The target is ejaculatory bulb-specific protein 3 from bees (Anthophila).

Target sequence: MLFAIFAITFAEEEEKYSSKYDDIDIDEILANPKLRNQYLDCYLGRKPCLTADAKYFKDKFPEAMATKCKKCTDKQVIFFDKAVSWFTENEPENWKKIVETAIRDAQNKEKE

Starting antibody Fv, numbered sequentially along each chain: VH: QVQLQQPGADLVRPGVSVKLSCKASGYTFTNHDMNWVKQRPGQGLEWIGMITPLVDFTRLSQKFKDKATLTVDKSSSTAYMQLSSPTSEDSAVYYCARELSFFFAFAYWGQGTLVTVSA VL: DIVLTQSPASLTVSLGQRATISCRASKSDSDDGSIIIEWYQQKPGQPPKLLIYRTSNLQSGIPARFSGSGSRTDFTLTINPVEADDVATYYCQQGGLFSTTFGGGTKLEIK

Structure prediction before any mutation:
Amino acid sequence: MLFAIFAITFAEEEEKYSSKYDDIDIDEILANPKLRNQYLDCYLGRKPCLTADAKYFKDKFPEAMATKCKKCTDKQVIFFDKAVSWFTENEPENWKKIVETAIRDAQNKEKE
Amino acid sequence: QVQLQQPGADLVRPGVSVKLSCKASGYTFTNHDMNWVKQRPGQGLEWIGMITPLVDFTRLSQKFKDKATLTVDKSSSTAYMQLSSPTSEDSAVYYCARELSFFFAFAYWGQGTLVTVSA
Amino acid sequence: DIVLTQSPASLTVSLGQRATISCRASKSDSDDGSIIIEWYQQKPGQPPKLLIYRTSNLQSGIPARFSGSGSRTDFTLTINPVEADDVATYYCQQGGLFSTTFGGGTKLEIK
């Protein structure tokens, strides 16, 4: 209790997104059109998010883009970078929609 | 190989706007932001602004909001920065720079264009 | 805007010794915690060269004698051991999608 809390507080750890979903296989998601489109449609708000990890990353990705992933775990930096690379290389029209969504969200938060 | 090609020098008369170019090659131009950085002789680096070519989104530092205009020509993979109403304060080397990837730092730099605003 | 203050402005070390360059940010948003720092080397007549990205990651092709560390508002570039090729000016940088700032620079010389 106190020893562990004191050690964490004293060592002062950077605030990061939760690592709960860091075991996802981003390569499998991107390689599977059905699965990839489920994540994309969730992010774009076209369909409900079908899994907890999809909902979590939908909520975090616009901030991650706006902040250059400053709150990302090391695995999440890799996941998001792979996703960006895949869409820019393979589906530029969808990448455009992904970017527009992130910019809009970040601009809305800046006005707060 | 990612390359950012800039002219080496530009001699400019005071008050005559100048448009600096940065021609990109070795990657898909619209996949990355383009940044512009000023460096006066013997001085440090100043970020001017950036443009996201895919959606034509720009941000300028407060200092350069009324001085610089950023544009792109997607068909020629070229980024531009226009300096309005140049003065001697605008004499500097101007770099274009691209990030390593969307979340990472400026890994690719042009060689810079030396702008000299004549007295 | 976040102001990055580098210290010292100029540093002279002997070959084989350790050089330590500091970068301090003017603000840390308590909700955001730490910022992310990039480090660049610049030699006269050349563009800057990326050394360290995301505070502590060594860029491809950069010797392992360069390292970055720090958190919150206090960051360090370490060169150990210093070699003759390291004579340059070093800059820290922070930023995001909407703005970027550079530190004032630190000149490294070998005595």
């Amino acid at each position: 209790m106190l020893f562990a809390i004191f050690a964490i507080t004293f060592a002062e750890e950077e605030e990061k997104y939760s690592s709960k979903y860091d075991d996802i296989d981003i390569d499998e998601i991107l390689a599977n059109p059905k699965l990839r489109n489920q994540y994309l449609d969730c992010y774009l708000g076209r369909k409900p998010c079908l899994t907890a990890d999809a909902k979590y990353f939908k909520d975090k990705f616009p901030e991650a883009m706006a902040t250059k992933c400053k709150k990302c775990t090391d695995k999440q930096v890799i996941f998001f970078d792979k996703a960006v690379s895949w869409f820019t290389e393979n589906e530029p029209e969808n990448w455009k929609k992904i970017v527009e969504t992130a910019i809009r969200d970040a601009q809305n938060k800046e006005k707060e | 190989q990612v390359q950012l090609q800039q002219p080496g020098a530009d001699l400019v008369r005071p008050g005559v706007s100048v448009k600096l170019s940065c021609k990109a090659s070795g990657y898909t131009f619209t996949n990355h932001d383009m940044n512009w950085v000023k460096q006066r002789p013997g001085q440090g680096l100043e970020w001017i602004g950036m443009i996201t070519p895919l959606v034509d989104f720009t941000r300028l530092s407060q200092k350069f909001k009324d001085k610089a205009t950023l544009t792109v020509d997607k068909s020629s993979s070229t980024a531009y920065m226009q300096l309005s109403s140049p003065t001697s304060e605008d004499s500097a080397v101007y770099y274009c720079a691209r990030e390593l990837s969307f979340f990472f730092a400026f890994a690719y730099w042009g060689q810079g264009t030396l702008v000299t605003v004549s007295a | 805007d976040i102001v990055l203050t580098q210290s010292p402005a100029s540093l002279t070390v002997s070959l084989g010794q350790r050089a330590t360059i500091s970068c301090r940010a003017s603000k840390s948003d308590s909700d955001d915690g730490s910022i992310i720092i990039e480090w660049y080397q610049q030699k006269p007549g050349q563009p800057p060269k990326l050394l360290i990205y995301r505070t502590s990651n060594l860029q491809s092709g950069i010797p392992a004698r360069f390292s970055g560390s720090g958190s919150r508002t206090d960051f360090t570039l370490t060169i150990n051991p210093v070699e003759a090729d390291d004579v340059a000016t070093y800059y820290c940088q922070q930023g995001g999608l909407f703005s970027t700032t550079f530190g004032g620079g630190t000149k490294l010389e070998i005595k």

All structures and binding effects here are computed predictions that only experiments could confirm.

Heavy V55, in CDR-H2, rests against target K96, V99 and E100. Does V55T improve the modelled fit? No, predicted binding worsens sharply, and the starting design remains the current lead. The mutant has no reliable pose. Threonine is close to valine in shape, so the likely cost is placing a hydroxyl against a nonpolar surface.

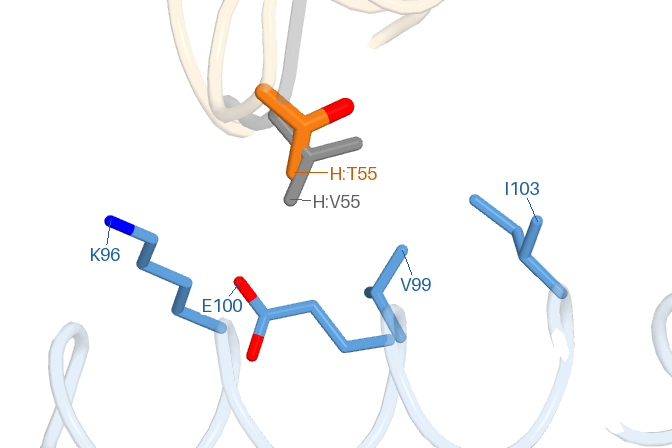
Heavy V55T, overlaid on the earlier pose by target K96, V99, E100 and I103, with the old side chain gray, the new one orange and the target blue. In every panel, a dashed line is a polar contact in that particular model; the text counts only contacts that most of the models share.

Light R54, in CDR-L2, hydrogen-bonds to the backbone of target K68 and C69 and leans on C69. Is the R54H mutant predicted to be a stronger binder than the current lead, or a weaker one? A much weaker one. Its position on the target becomes uncertain, probably because histidine lacks the reach and multiple hydrogen-bond donors of arginine.

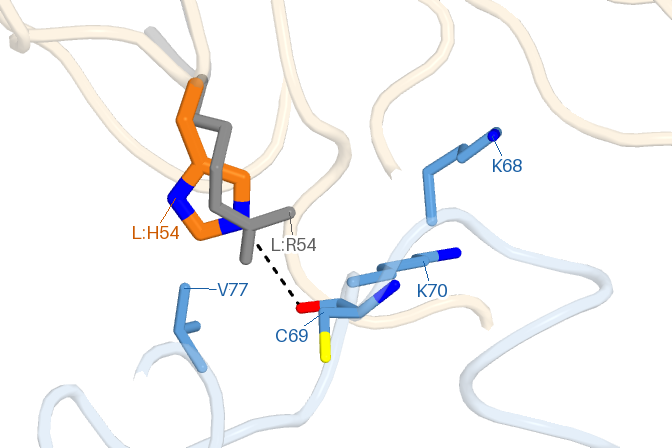
Light R54H near target K68, C69, K70 and V77.

Light D31, in CDR-L1, makes no lasting contact with the target. Would D31N count as an affinity-maturing substitution in the model? Yes, predicted affinity rises, and this mutant becomes the current lead. N31 only grazes target E15, and light S34 loses its hydrogen bond to target E14. The contacts do not explain the gain, though removing a negative charge near these glutamates may ease repulsion.

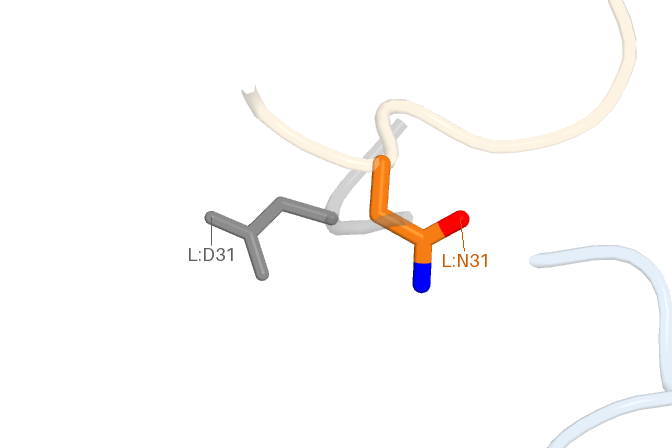
Light D31N, with no target residue close enough to draw.

Light F98, in CDR-L3, lies against target A106 and Q107. Does F98L reduce predicted binding? Yes, by a large margin. Leucine touches target E110 instead, and heavy V55 loses contact with target V99. Being hydrophobic is apparently not enough here, and the broad, flat ring may be what fits this helix.

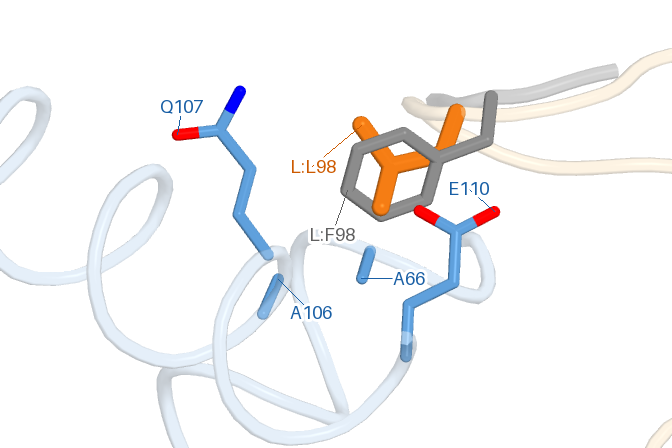
Light F98L near target A66, A106, Q107 and E110.

Its neighbor, light L97, sits on target A66 and shares a backbone-to-backbone hydrogen bond with it. Could L97V weaken the modelled interaction? Yes, it likely does. Valine keeps both contacts, but heavy V55 loses target V99 and light F98 loses target Q107. The shorter, beta-branched side chain may subtly change how the antibody sits.

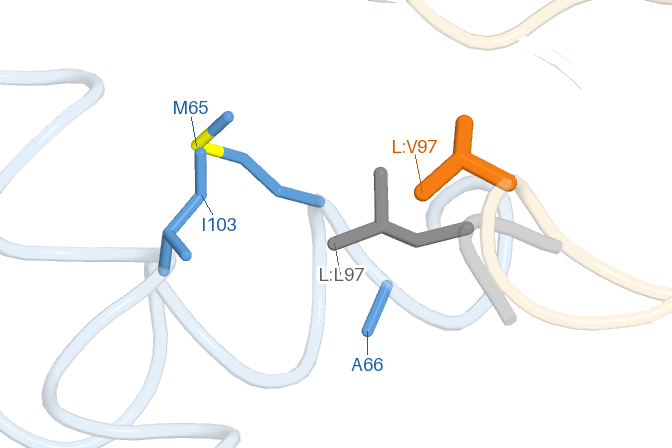
Light L97V near target M65, A66 and I103.

Heavy F102, in CDR-H3, touches target M65 in the current lead. Does F102P improve the modelled complementarity? Yes, predicted binding improves, and the substitution joins light D31N in the current lead. Proline contacts both target M65 and V84. Its compact ring seems sufficient for this hydrophobic patch, and it may also steady the loop.

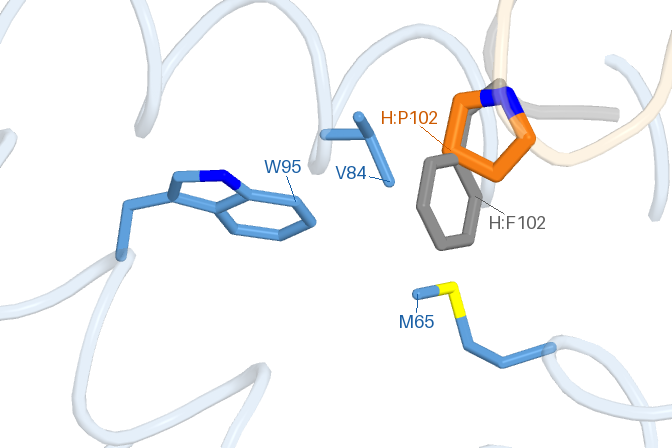
Heavy F102P near target M65, V84 and W95.

Heavy L54, in CDR-H2, nestles against target W95, K96 and V99. Should we expect L54I to bind more strongly than the current lead, or more weakly? More strongly, by prediction, so it too is carried forward. Isoleucine keeps target K96 and V99 but loses W95, while light S34 and R72 lose target E14 and E12. These losses do not account for the gain; perhaps the different branching suits the helix better.

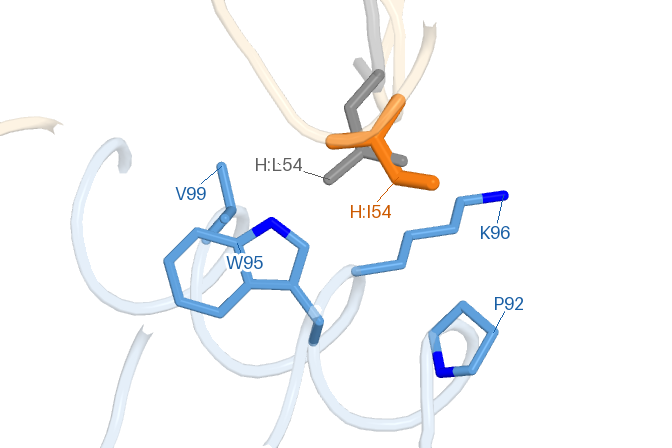
Heavy L54I near target P92, W95, K96 and V99.

Heavy F103, in CDR-H3, is surrounded by target A64, M65, K68, C69, F80, D81 and V84. Would F103W be expected to mature affinity? No, predicted affinity erodes badly. Tryptophan retains only target K68, C69 and F80. Heavy S101 and F104 both lose target D81, and heavy P102 loses target M65. The larger ring probably fits the pocket poorly and displaces the loop.

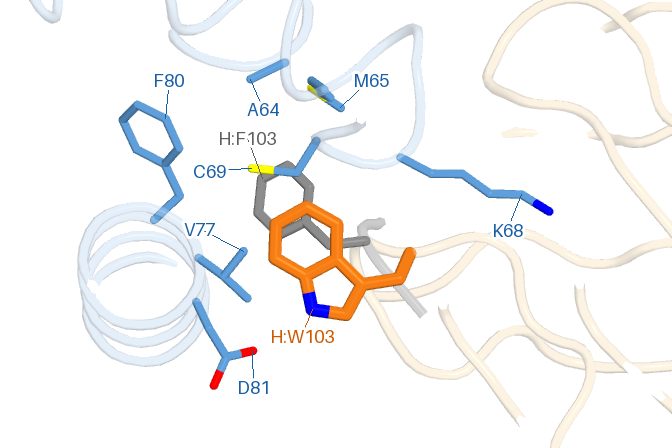
Heavy F103W among target A64, M65, K68, C69, V77, F80 and D81.

Heavy S101, in the same loop, hydrogen-bonds to target D81. Does S101N lower the computed binding strength? Yes, steeply. Asparagine still forms that bond, but heavy F103 no longer touches target D81. The extra bulk may nudge the loop out of place, so preserving a hydrogen bond is no guarantee of preserving the fit.

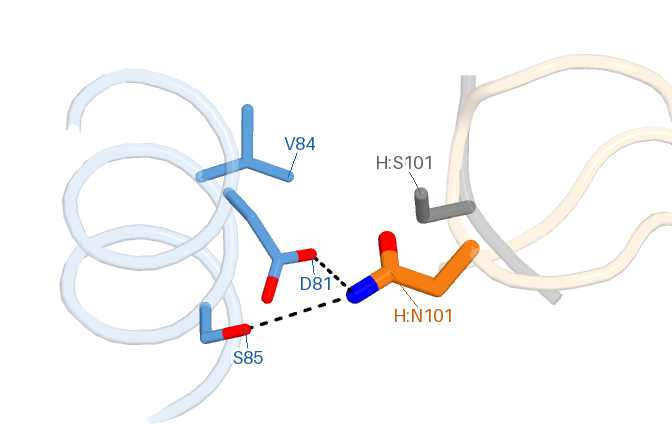
Heavy S101N near target D81, V84 and S85.

In the current lead, light R54 still bonds to the backbone of target K68 and C69, and it also touches target V77. Could R54D weaken the predicted interaction? Yes, it likely weakens it greatly, leaving no dependable pose. Aspartate is short and cannot donate hydrogen bonds to backbone carbonyls. Together with the histidine mutant, this suggests a need for a long, positively charged donor.

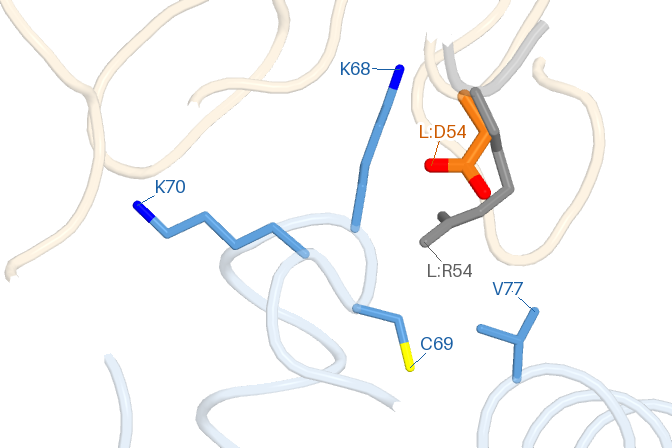
Light R54D, overlaid on the earlier pose by target K68, C69, K70 and V77.

Light F98 now spans target A106, Q107 and E110. Does F98N give a better modelled fit? No, predicted binding is far worse. Asparagine merely brushes target A66 and E110, and light L97 loses its contact with target I103. A small polar amide probably cannot cover the surface that the ring did.

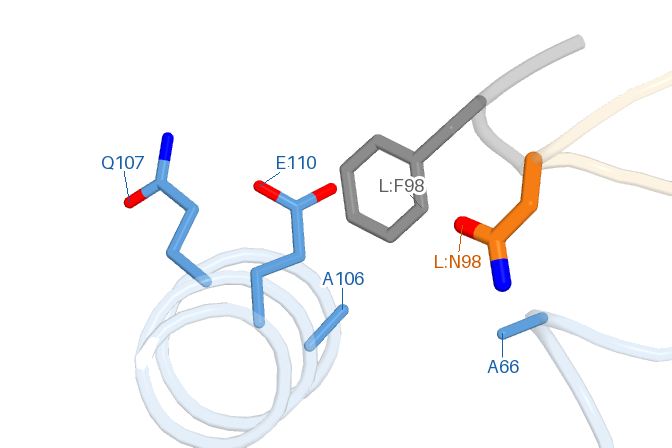
Light F98N near target A66, A106, Q107 and E110.

Heavy F57, in CDR-H2, rests on target I103 and Q107. Is the F57L mutant a stronger or a weaker binder in the model? Neither; it is predicted to bind about equally, and the current lead keeps F57. Leucine holds target I103 but not Q107, while light S34 regains target E14. The ring's additional contact appears to matter little.

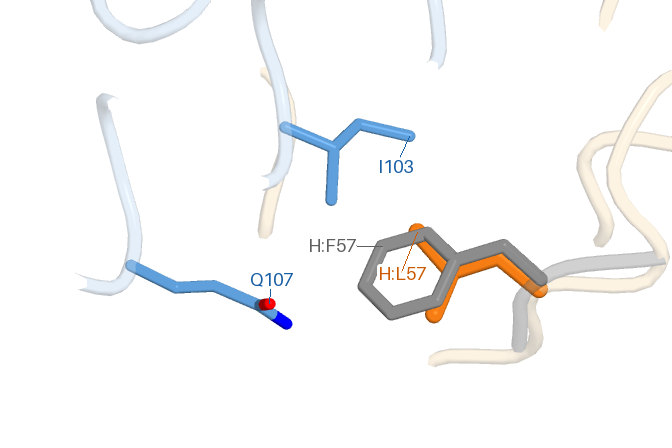
Heavy F57L near target I103 and Q107.

Heavy E99, at the base of CDR-H3, has no persistent target contact. Would E99D qualify as affinity-maturing by prediction? No, computed affinity declines. Aspartate makes no persistent contact either, but heavy F104 loses target D81 and light I36 picks up target K68. The effect is presumably indirect, with the longer glutamate helping to support the loop.

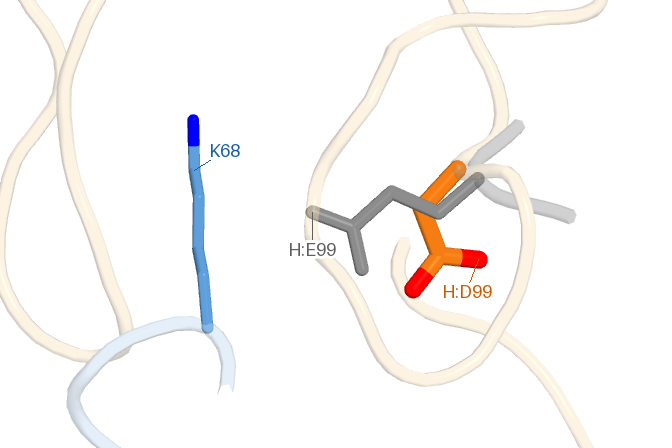
Heavy E99D near target K68.

Heavy F103 fills the pocket lined by target A64, M65, K68, C69, F80, D81 and V84. Does F103D reduce predicted binding? Yes, drastically, and no convincing pose emerges. Aspartate would leave a largely hydrophobic pocket underfilled and put a negative charge beside target D81. With tryptophan also faring poorly, both size and chemistry seem to count.

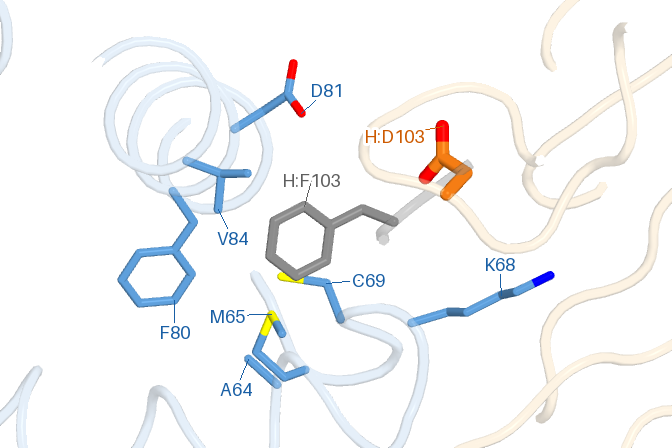
Heavy F103D, overlaid on the earlier pose among target A64, M65, K68, C69, F80, D81 and V84.

Light F98 lies along target A106, Q107 and E110. Could F98H weaken the modelled interaction? Yes, it is expected to weaken it severely. Histidine holds no stable target contact, and light L97 loses target I103, although light R54 gains packing on target C69. Across leucine, asparagine and histidine, the pattern suggests that this site needs a ring that is both broad and nonpolar.

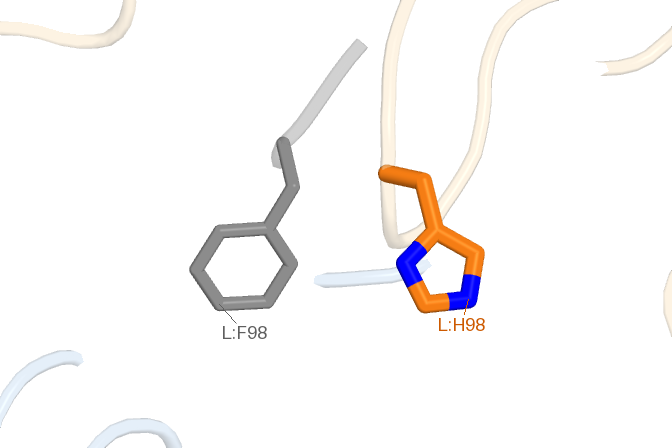
Light F98H, with the old binder overlaid on the new pose and no target residue close enough to draw.

Light S34, in CDR-L1, only skims target K70. Does S34T improve complementarity in the model? No, predicted binding worsens. Threonine settles against target E14, but light L97 loses target I103. The new peripheral contact may come at the expense of more useful hydrophobic packing.

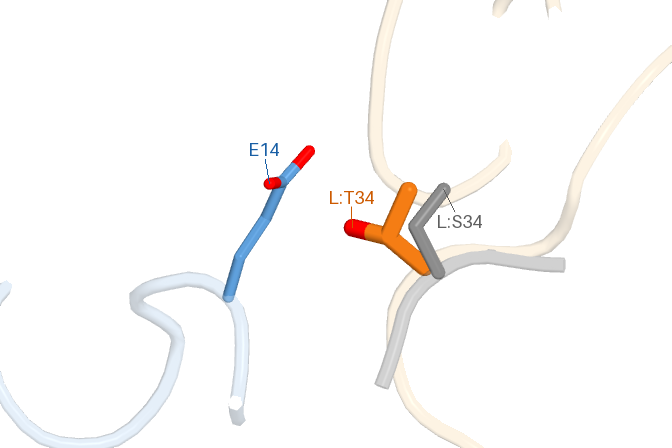
Light S34T near target E14.

Heavy F57 contacts target I103 and Q107. Which better describes the F57N mutant's predicted binding: stronger than the current lead, or weaker? Neither; the two come out about level, and F57 stays. Asparagine, like leucine, touches only target I103. Since a polar and an aliphatic replacement are both tolerated, this position probably depends little on aromatic character.

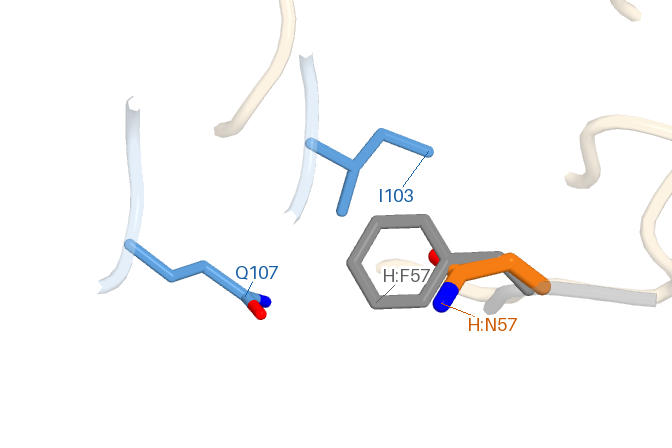
Heavy F57N near target I103 and Q107.

The best design overall carries light D31N, heavy F102P and heavy L54I. It is predicted to bind far better than the starting antibody, with a confidently modelled interface.

Final sequence: VH: QVQLQQPGADLVRPGVSVKLSCKASGYTFTNHDMNWVKQRPGQGLEWIGMITPIVDFTRLSQKFKDKATLTVDKSSSTAYMQLSSPTSEDSAVYYCARELSPFFAFAYWGQGTLVTVSA VL: DIVLTQSPASLTVSLGQRATISCRASKSDSNDGSIIIEWYQQKPGQPPKLLIYRTSNLQSGIPARFSGSGSRTDFTLTINPVEADDVATYYCQQGGLFSTTFGGGTKLEIK

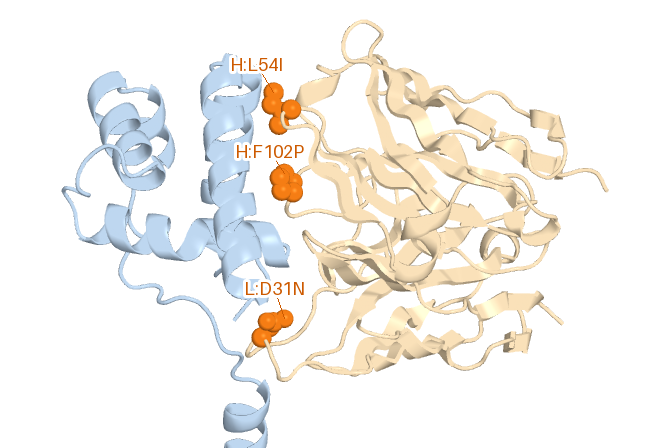
The whole final complex, with the target pale blue, the binder pale orange and the side chains that differ from the start as orange spheres.

For this target, the predictions favor an interface built on closely fitted hydrophobic side chains. Phenylalanine suits both heavy 103, in the pocket around target M65, C69 and F80, and light 98, along target A106, Q107 and E110. Proline at heavy 102 covers target M65 and V84, isoleucine and valine at heavy 54 and 55 meet target K96 and V99, and leucine at light 97 lies on target A66 and I103. The favored polar anchors are a long arginine at light 54, reaching the backbone of target K68 and C69, and a small serine at heavy 101, bonding to target D81. Neutral asparagine is preferred to aspartate at light 31, while heavy 57 accepts varied chemistry.

The predictions argue against a larger ring or an acid at heavy 103, smaller or more polar residues at light 98, a hydroxyl at heavy 55, and shorter side chains at light 54, light 97 or heavy 99. Added bulk at heavy 101 or light 34 is also disfavored, even where it keeps or creates a contact.